Designing a minibinder against a DUF4376 domain-containing protein

The target is a DUF4376 domain-containing protein from Gammaproteobacteria, possibly just one domain of it: MTATFSDIESAVEFVSSGDGMSEAYVDIQTGAIFYVDDVVEEEVPEDLYENSRYISLPGKYDLGLDKNTAIQFVAENLPAQLELAYEIFSKKGAYRRFKDFLNASDKLEAWYSYEERALRDAIIEWCQENNVPFSEAV

The starting binder has 66 residues: MSLEEELRELARRAEAGDTEALREFTPDNFEEARRIIRYGDFTPEQKRLLVLGLIYAPEREAAAAQ

The predicted pose of the binder on its target:
């Protein structure tokens, strides 16, 4: 039994959203995913932290998906405006301004697709490197 | 009501302590819901709660599809 890719993706998003307080572990023997968070009432295995069958799943930052991903996108798709992208990310509130900039450049949907692909690829690579098997949802 | 409006209401209810609402969430299109949560104007806490809703929903849909 293996975890589905969709389940692993959801777990990565959960870990990313918890500001270091949310954890997820995949059991590579069964494919089950266990969540550690104040709002999650379900129990976890007693040996969660001691047994190597339970692999801690990364967040997006652990996968290297940060503002450099956004800079790379602009370098590839809007190279004439790369300096502006650096300026946007040099100040607070960068994410909203980046979305506004991309929308004005007709590139917002392209960015969403780019980031989704980058995340998917990073998760696949991480799973291969860490010997975490997964299946596609049917 | 749009899926984005449903997600905003779900986030509001969950932040107010109604976390059982997260277990009732059944989006018609999981990938659309995931995209709205990822890119929408939600606080980190709201995103965490909404992602839990997605996590719970696959278990219910898998059982219902049986």
């Amino acid at each position: 039994m293996t975890a589905t890719f969709s389940d692993i993706e959801s777990a990565v998003e959960f870990v990313s959203s918890g500001d270091g307080m949310s954890e997820a572990y995949v059991d590579i023997q069964t494919g089950a995913i266990f969540y550690v968070d104040d709002v999650v009432e379900e129990e976890v295995p007693e040996d969660l932290y001691e047994n190597s069958r339970y692999i801690s799943l990364p967040g997006k930052y652990d996968l290297g998906l940060d503002k450099n991903t956004a800079i790379q996108f602009v370098a590839e798709n809007l190279p004439a405006q790369l300096e502006l992208a650096y300026e946007i990310f040099s100040k607070k509130g960068a994410y909203r301004r980046f979305k506004d900039f991309l929308n004005a450049s007709d590139k917002l949907e392209a960015w969403y697709s780019y980031e989704e692909r980058a995340l998917r690829d990073a998760i696949i690579e991480w799973c291969q490197e860490n010997n975490v098997p997964f299946s596609e949802a049917v | 009501m749009s899926l984005e409006e449903e997600l905003r209401e779900l986030a509001r209810r969950a932040e107010a302590g109604d976390t059982e609402a997260l277990r009732e969430f059944t989006p018609d299109n999981f990938e659309e819901a995931r995209r709205i949560i990822r890119y929408g104007d939600f606080t980190p806490e709201q995103k965490r709660l909404l992602v839990l809703g997605l996590i719970y929903a696959p278990e219910r849909e898998a059982a219902a599809a049986q």

The site is largely acidic. Target helices supply Glu9, Glu13 and Glu116, along with Phe14 and Tyr112, while a loop carries Asp37, Val39, Val40 and Glu42. The binder meets this surface with helices 2, 3 and 4.

Each round makes one swap in the parent sequence, meaning the best binder so far. The structures and binding effects may look reasonable, but all of them are computed and none is measured.

1. R23I ranks lower than the starting design. Binder Arg23, in helix 2, forms a salt bridge with target Glu42. Isoleucine is short, branched and uncharged, so it cannot replace that pairing. The variant has no reliable modelled pose, which leaves the cause an inference.

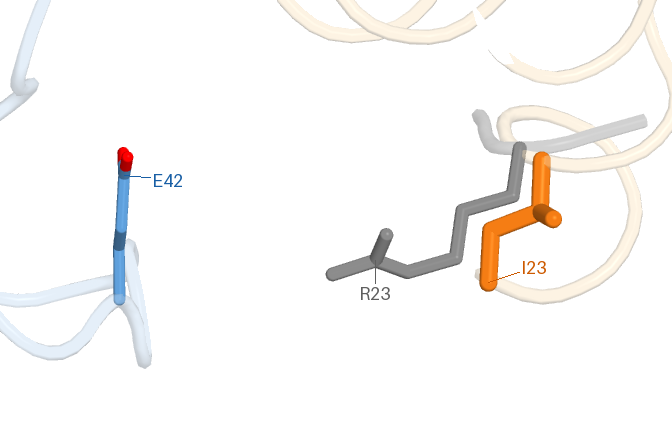
R23I beside target Glu42, with the old side chain gray, the new one orange and the target blue. These views use one predicted model apiece and draw its polar contacts as dashes; some don't hold up in repeat predictions, and the text doesn't count them.

2. R23Y is also expected to reduce affinity. Tyrosine offers more reach and a hydroxyl, yet the binder again cannot be placed with confidence. Both replacements remove a positive charge, suggesting that this position benefits from one near the target's acidic loop.

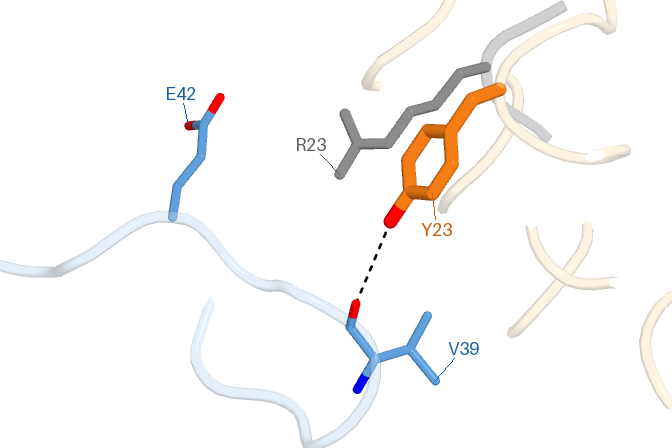
R23Y with target Val39 and Glu42.

3. R34Y leaves the ranking about level, and the parent sequence stays. In helix 3, binder Arg34 hydrogen-bonds to target Ser6 and Ser10 and rests against Glu9. Tyrosine keeps the bond to target Ser10 and lies against Ser10 and Glu13, which may make up for the contacts it gives away.

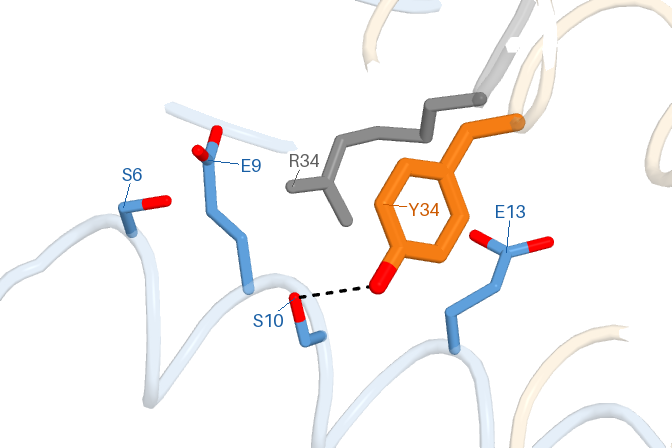
R34Y among target Ser6, Glu9, Ser10 and Glu13.

4. With Y39D, the design ranks far lower. Binder Tyr39, in helix 3, sits against target Tyr112 and Glu115, hydrogen-bonding to the backbone of the first and to the second, while its own backbone bonds to target Lys99. No trustworthy pose emerges with aspartate, probably because it removes the ring and brings negative charge to an acidic patch.

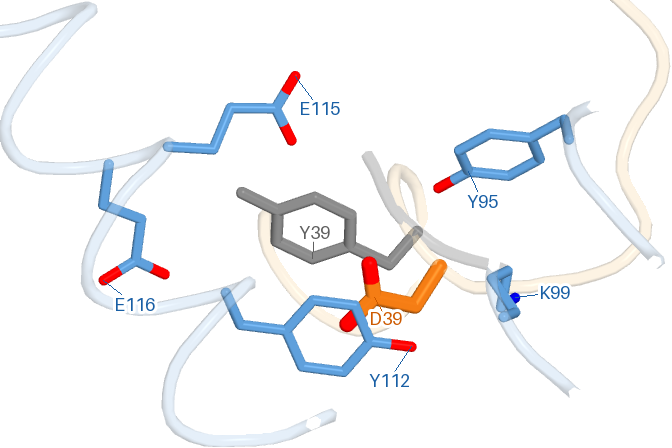
Y39D overlaid on the earlier pose, near target Lys99, Tyr112, Glu115 and Glu116.

5. R38K is expected to reduce affinity sharply. Binder Arg38, also in helix 3, forms salt bridges with target Glu9, Glu13 and Glu116, despite the nearby positive charge of target Lys60. Lysine keeps the charge, but the binder's placement becomes uncertain. Its single amino group presumably cannot span these carboxylates as arginine's broad guanidinium group does.

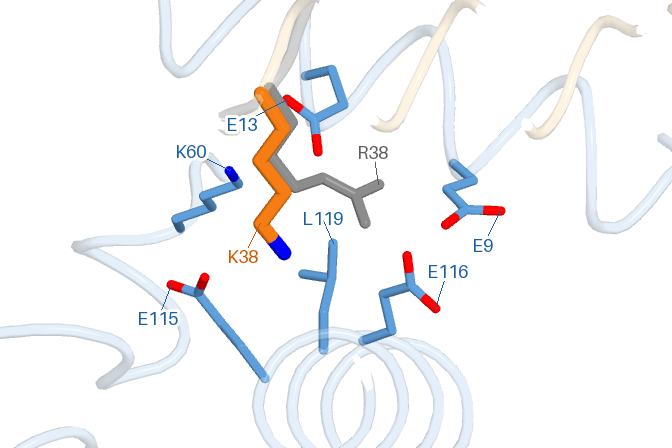
R38K overlaid on the earlier pose, near target Glu9, Glu13, Lys60 and Glu116.

6. P44R ranks higher and becomes part of the parent sequence. Binder Pro44, in helix 4, only grazes target Ser17. Arginine lies along target Ser17 and Asp19, forms a salt bridge with Asp19 and hydrogen-bonds to the backbone of Ser16. Binder Tyr39 also gains contact with target Glu116. The likely benefit is that a long, positive side chain reaches polar groups that proline cannot.

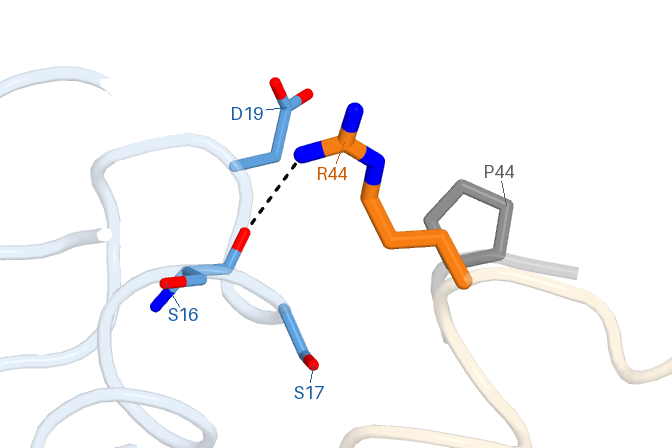
P44R with target Ser16, Ser17 and Asp19.

7. R34H ranks far below the new parent sequence. Here binder Arg34 has a salt bridge to target Glu13 as well as its bonds to target Ser6 and Ser10. Histidine gives no dependable pose. Since uncharged tyrosine is tolerated in round 3, shorter reach is a better guess at the cause than lost charge alone.

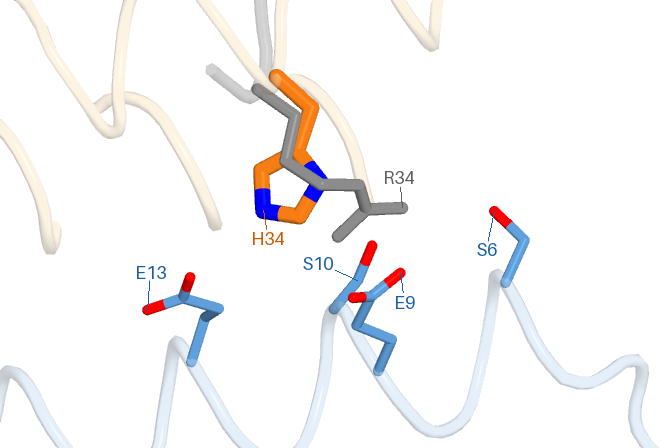
R34H near target Ser6, Glu9, Ser10 and Glu13.

8. Y39D, now made alongside binder Arg44, is again expected to reduce affinity greatly. In this parent sequence, binder Tyr39 leans on target Tyr112 and Glu116 and retains its hydrogen bonds with target Lys99 and Tyr112. The aspartate variant cannot be positioned reliably, so the added helix 4 contacts apparently do not compensate.

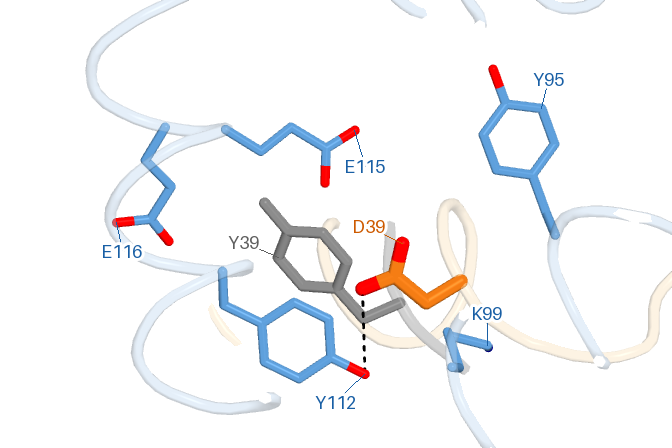
Y39D with target Tyr95, Lys99, Tyr112, Glu115 and Glu116.

9. V51I makes little difference to the ranking and is not kept. Valine and isoleucine at this helix 4 position both nestle against target Glu13 and Phe14. There seems to be room for the extra carbon, but it finds no new partner.

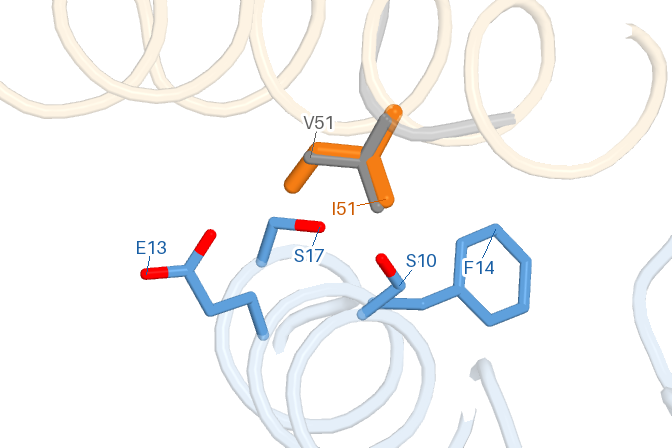
V51I facing target Ser10, Glu13, Phe14 and Ser17.

10. L49R ranks lower. In helix 4, binder Leu49 only brushes target Val39, and so does arginine. The changes lie elsewhere: binder Tyr39 loses its hydrogen bond to the target Tyr112 backbone, while binder Arg48 leaves target Ser17 and gains a salt bridge to Asp38. These mixed shifts do not settle the cause, but extra positive charge is evidently no automatic gain.

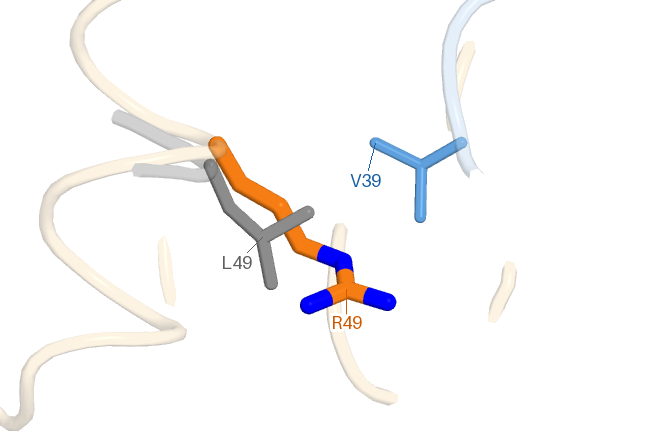
L49R beside target Val39.

11. R48Q is expected to leave affinity roughly unchanged, so the parent sequence stands. Binder Arg48, in helix 4, pairs with target Asp37 and touches Phe14, Ser17 and Val39. Glutamine keeps the contact with target Ser17 and adds a hydrogen bond to its backbone, perhaps offsetting the losses. The bridge from binder Arg23 to target Glu42 also disappears, so that bridge alone may not explain rounds 1 and 2.

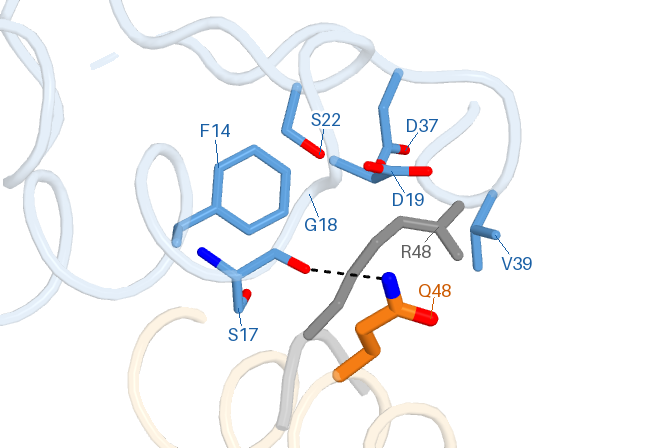
R48Q with target Phe14, Ser17, Asp37 and Val39.

12. R38Y ranks much lower. The swap takes binder Arg38 away from target Glu9, Glu13 and Glu116, and no convincing pose remains. A neutral ring is probably a poor partner for clustered carboxylates. Taken with the lysine result, this suggests that both charge and shape matter here.

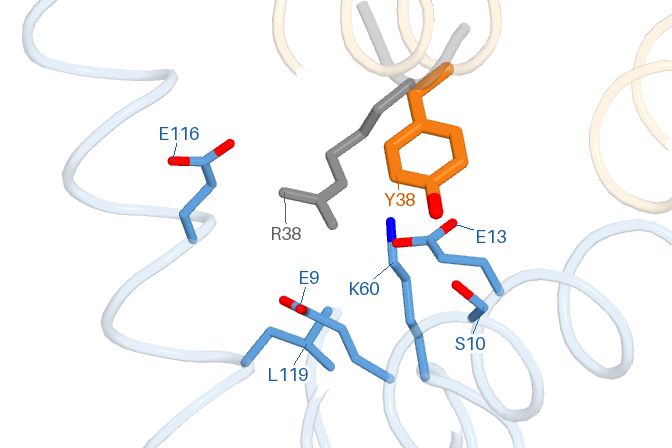
R38Y among target Glu9, Glu13, Lys60 and Glu116.

13. A large reduction in affinity is expected from R34N. Asparagine can form hydrogen bonds, but it is probably too short to reach target Ser6, Ser10 and Glu13 as binder Arg34 does. The modelled complex is too uncertain to confirm this.

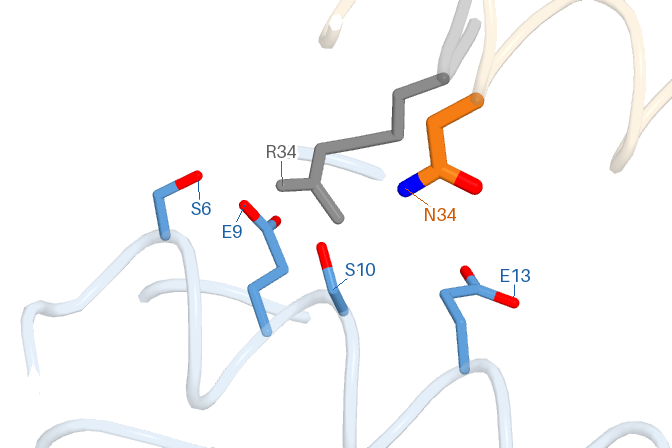
R34N with target Ser6, Glu9, Ser10 and Glu13.

14. R44F drops the design far lower in the ranking. Phenylalanine can reproduce neither binder Arg44's salt bridge to target Asp19 nor its hydrogen bond to the target Ser16 backbone, and the pose becomes unreliable. Proline lacks those bonds too, so a bulky hydrophobic ring at this polar spot may carry a cost of its own.

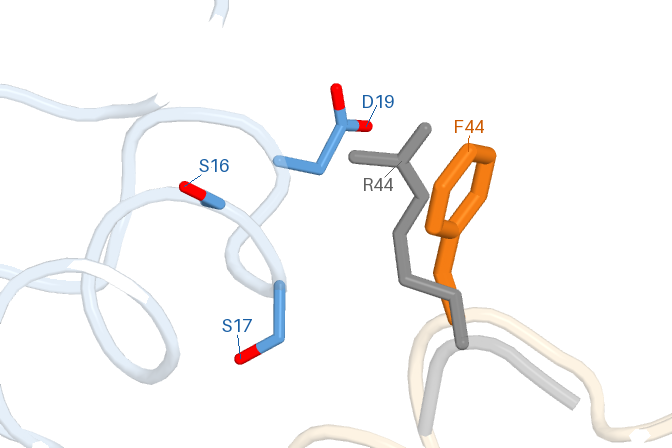
R44F near target Ser16, Ser17 and Asp19.

15. R38K, repeated with binder Arg44 present, once more ranks far lower. There is again no secure placement for the binder. This supports the inference that target Glu9, Glu13 and Glu116 call for arginine's spread of hydrogen-bond donors as well as its charge.

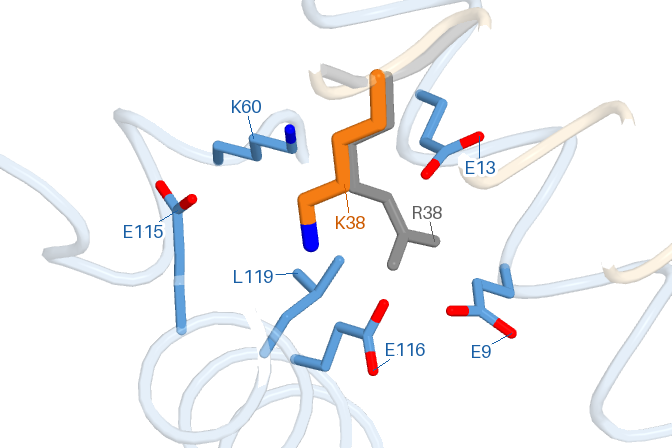
R38K laid onto the earlier pose, with target Glu9, Glu13, Lys60 and Glu116.

16. P58A is expected to enhance affinity greatly, and it joins P44R in the parent sequence. Binder Pro58, in helix 4, has no consistent contact with the target, and alanine only just reaches target Asp7, so direct contacts do not explain the gain. Proline lacks the backbone NH that a helix uses for hydrogen bonding, and replacing it may steady the helix that carries the binder's hydrophobic face.

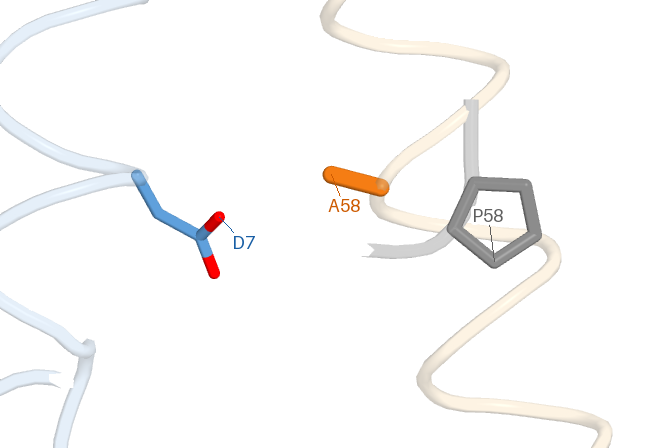
P58A beside target Asp7.

17. E45N ranks lower than this updated parent sequence. Neither side chain at this helix 4 position engages the target consistently. Elsewhere, binder Leu52 and Ile55 lose contact with target Val39 and Phe14 respectively, while binder Tyr56 gains a hydrogen bond to target Glu42. Asparagine is a poorer helix former than glutamate and may unsettle the packing, though the cause is unclear.

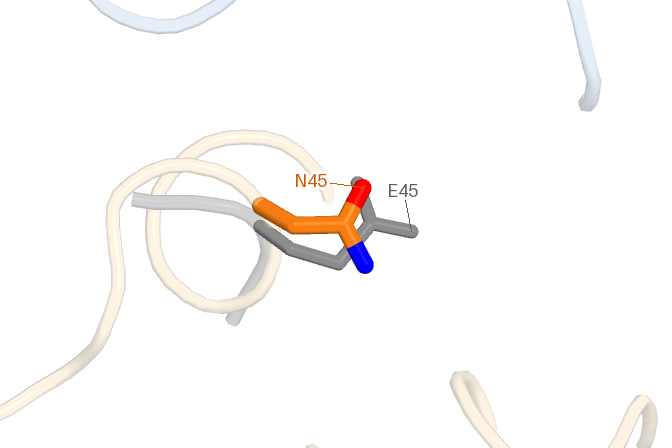
E45N on the binder, with no target residue close enough to draw.

18. R34A is expected to reduce affinity substantially. Alanine makes no lasting contact, giving up binder Arg34's hydrogen bonds to target Ser6 and Ser10 and its contact with Glu9. Binder Arg38 also loses its salt bridge to target Glu9, and new bonds from binder Arg23 and Tyr39 seem not to compensate. The result fits a need for reach at this position.

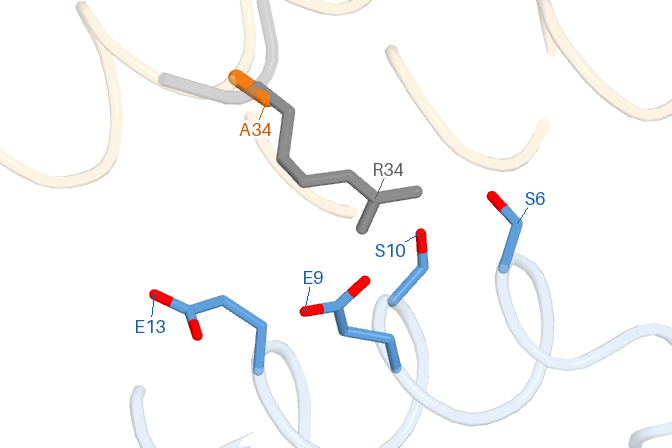
R34A with target Ser6, Glu9, Ser10 and Glu13.

The best design overall is P44R/P58A, which ranks far higher than the start: MSLEEELRELARRAEAGDTEALREFTPDNFEEARRIIRYGDFTREQKRLLVLGLIYAAEREAAAAQ

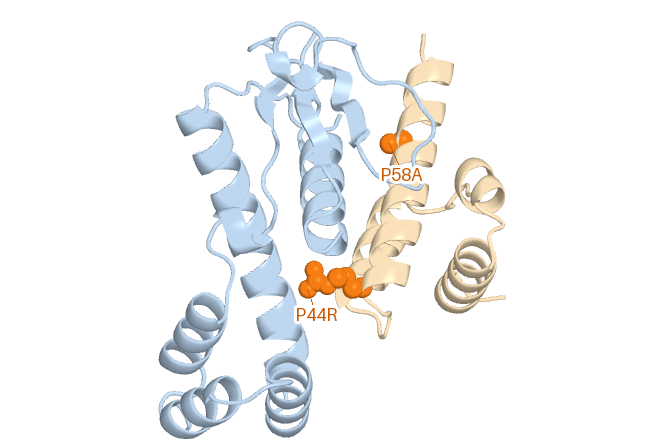
The final complex, with the target pale blue, the binder pale orange and the P44R/P58A side chains as orange spheres.

So what does this target want? The final interface is modelled with confidence, and the predictions favor a positive helix 3 facing the target's glutamates. Binder Arg38 bridges target Glu9, Glu13 and Glu116, and neither lysine nor tyrosine substitutes for it. Binder position 34 favors a long hydrogen-bonding side chain, arginine or tyrosine, that reaches target Ser10. Binder Tyr39 suits the patch around target Tyr112. Binder Arg35, never varied, also pairs with target Glu116, and in helix 2, Arg23 is preferred opposite target Glu42.

On helix 4, binder Val51, Leu52 and Ile55 cover target Phe14, with the latter two extending to target Val39, Val40 and Tyr35. Of these, only position 51 is varied, and it accepts isoleucine. Binder position 48 takes arginine or glutamine. The predictions favor alanine over proline at binder position 58 and arginine at 44, although in the final model that arginine keeps only its contact with target Ser17.

In the binder, the predictions argue against shorter side chains at 34, aspartate at 39, phenylalanine at 44, asparagine at 45 and arginine at 49. Positive charge appears most useful where the side chain has the length and shape to meet a specific partner.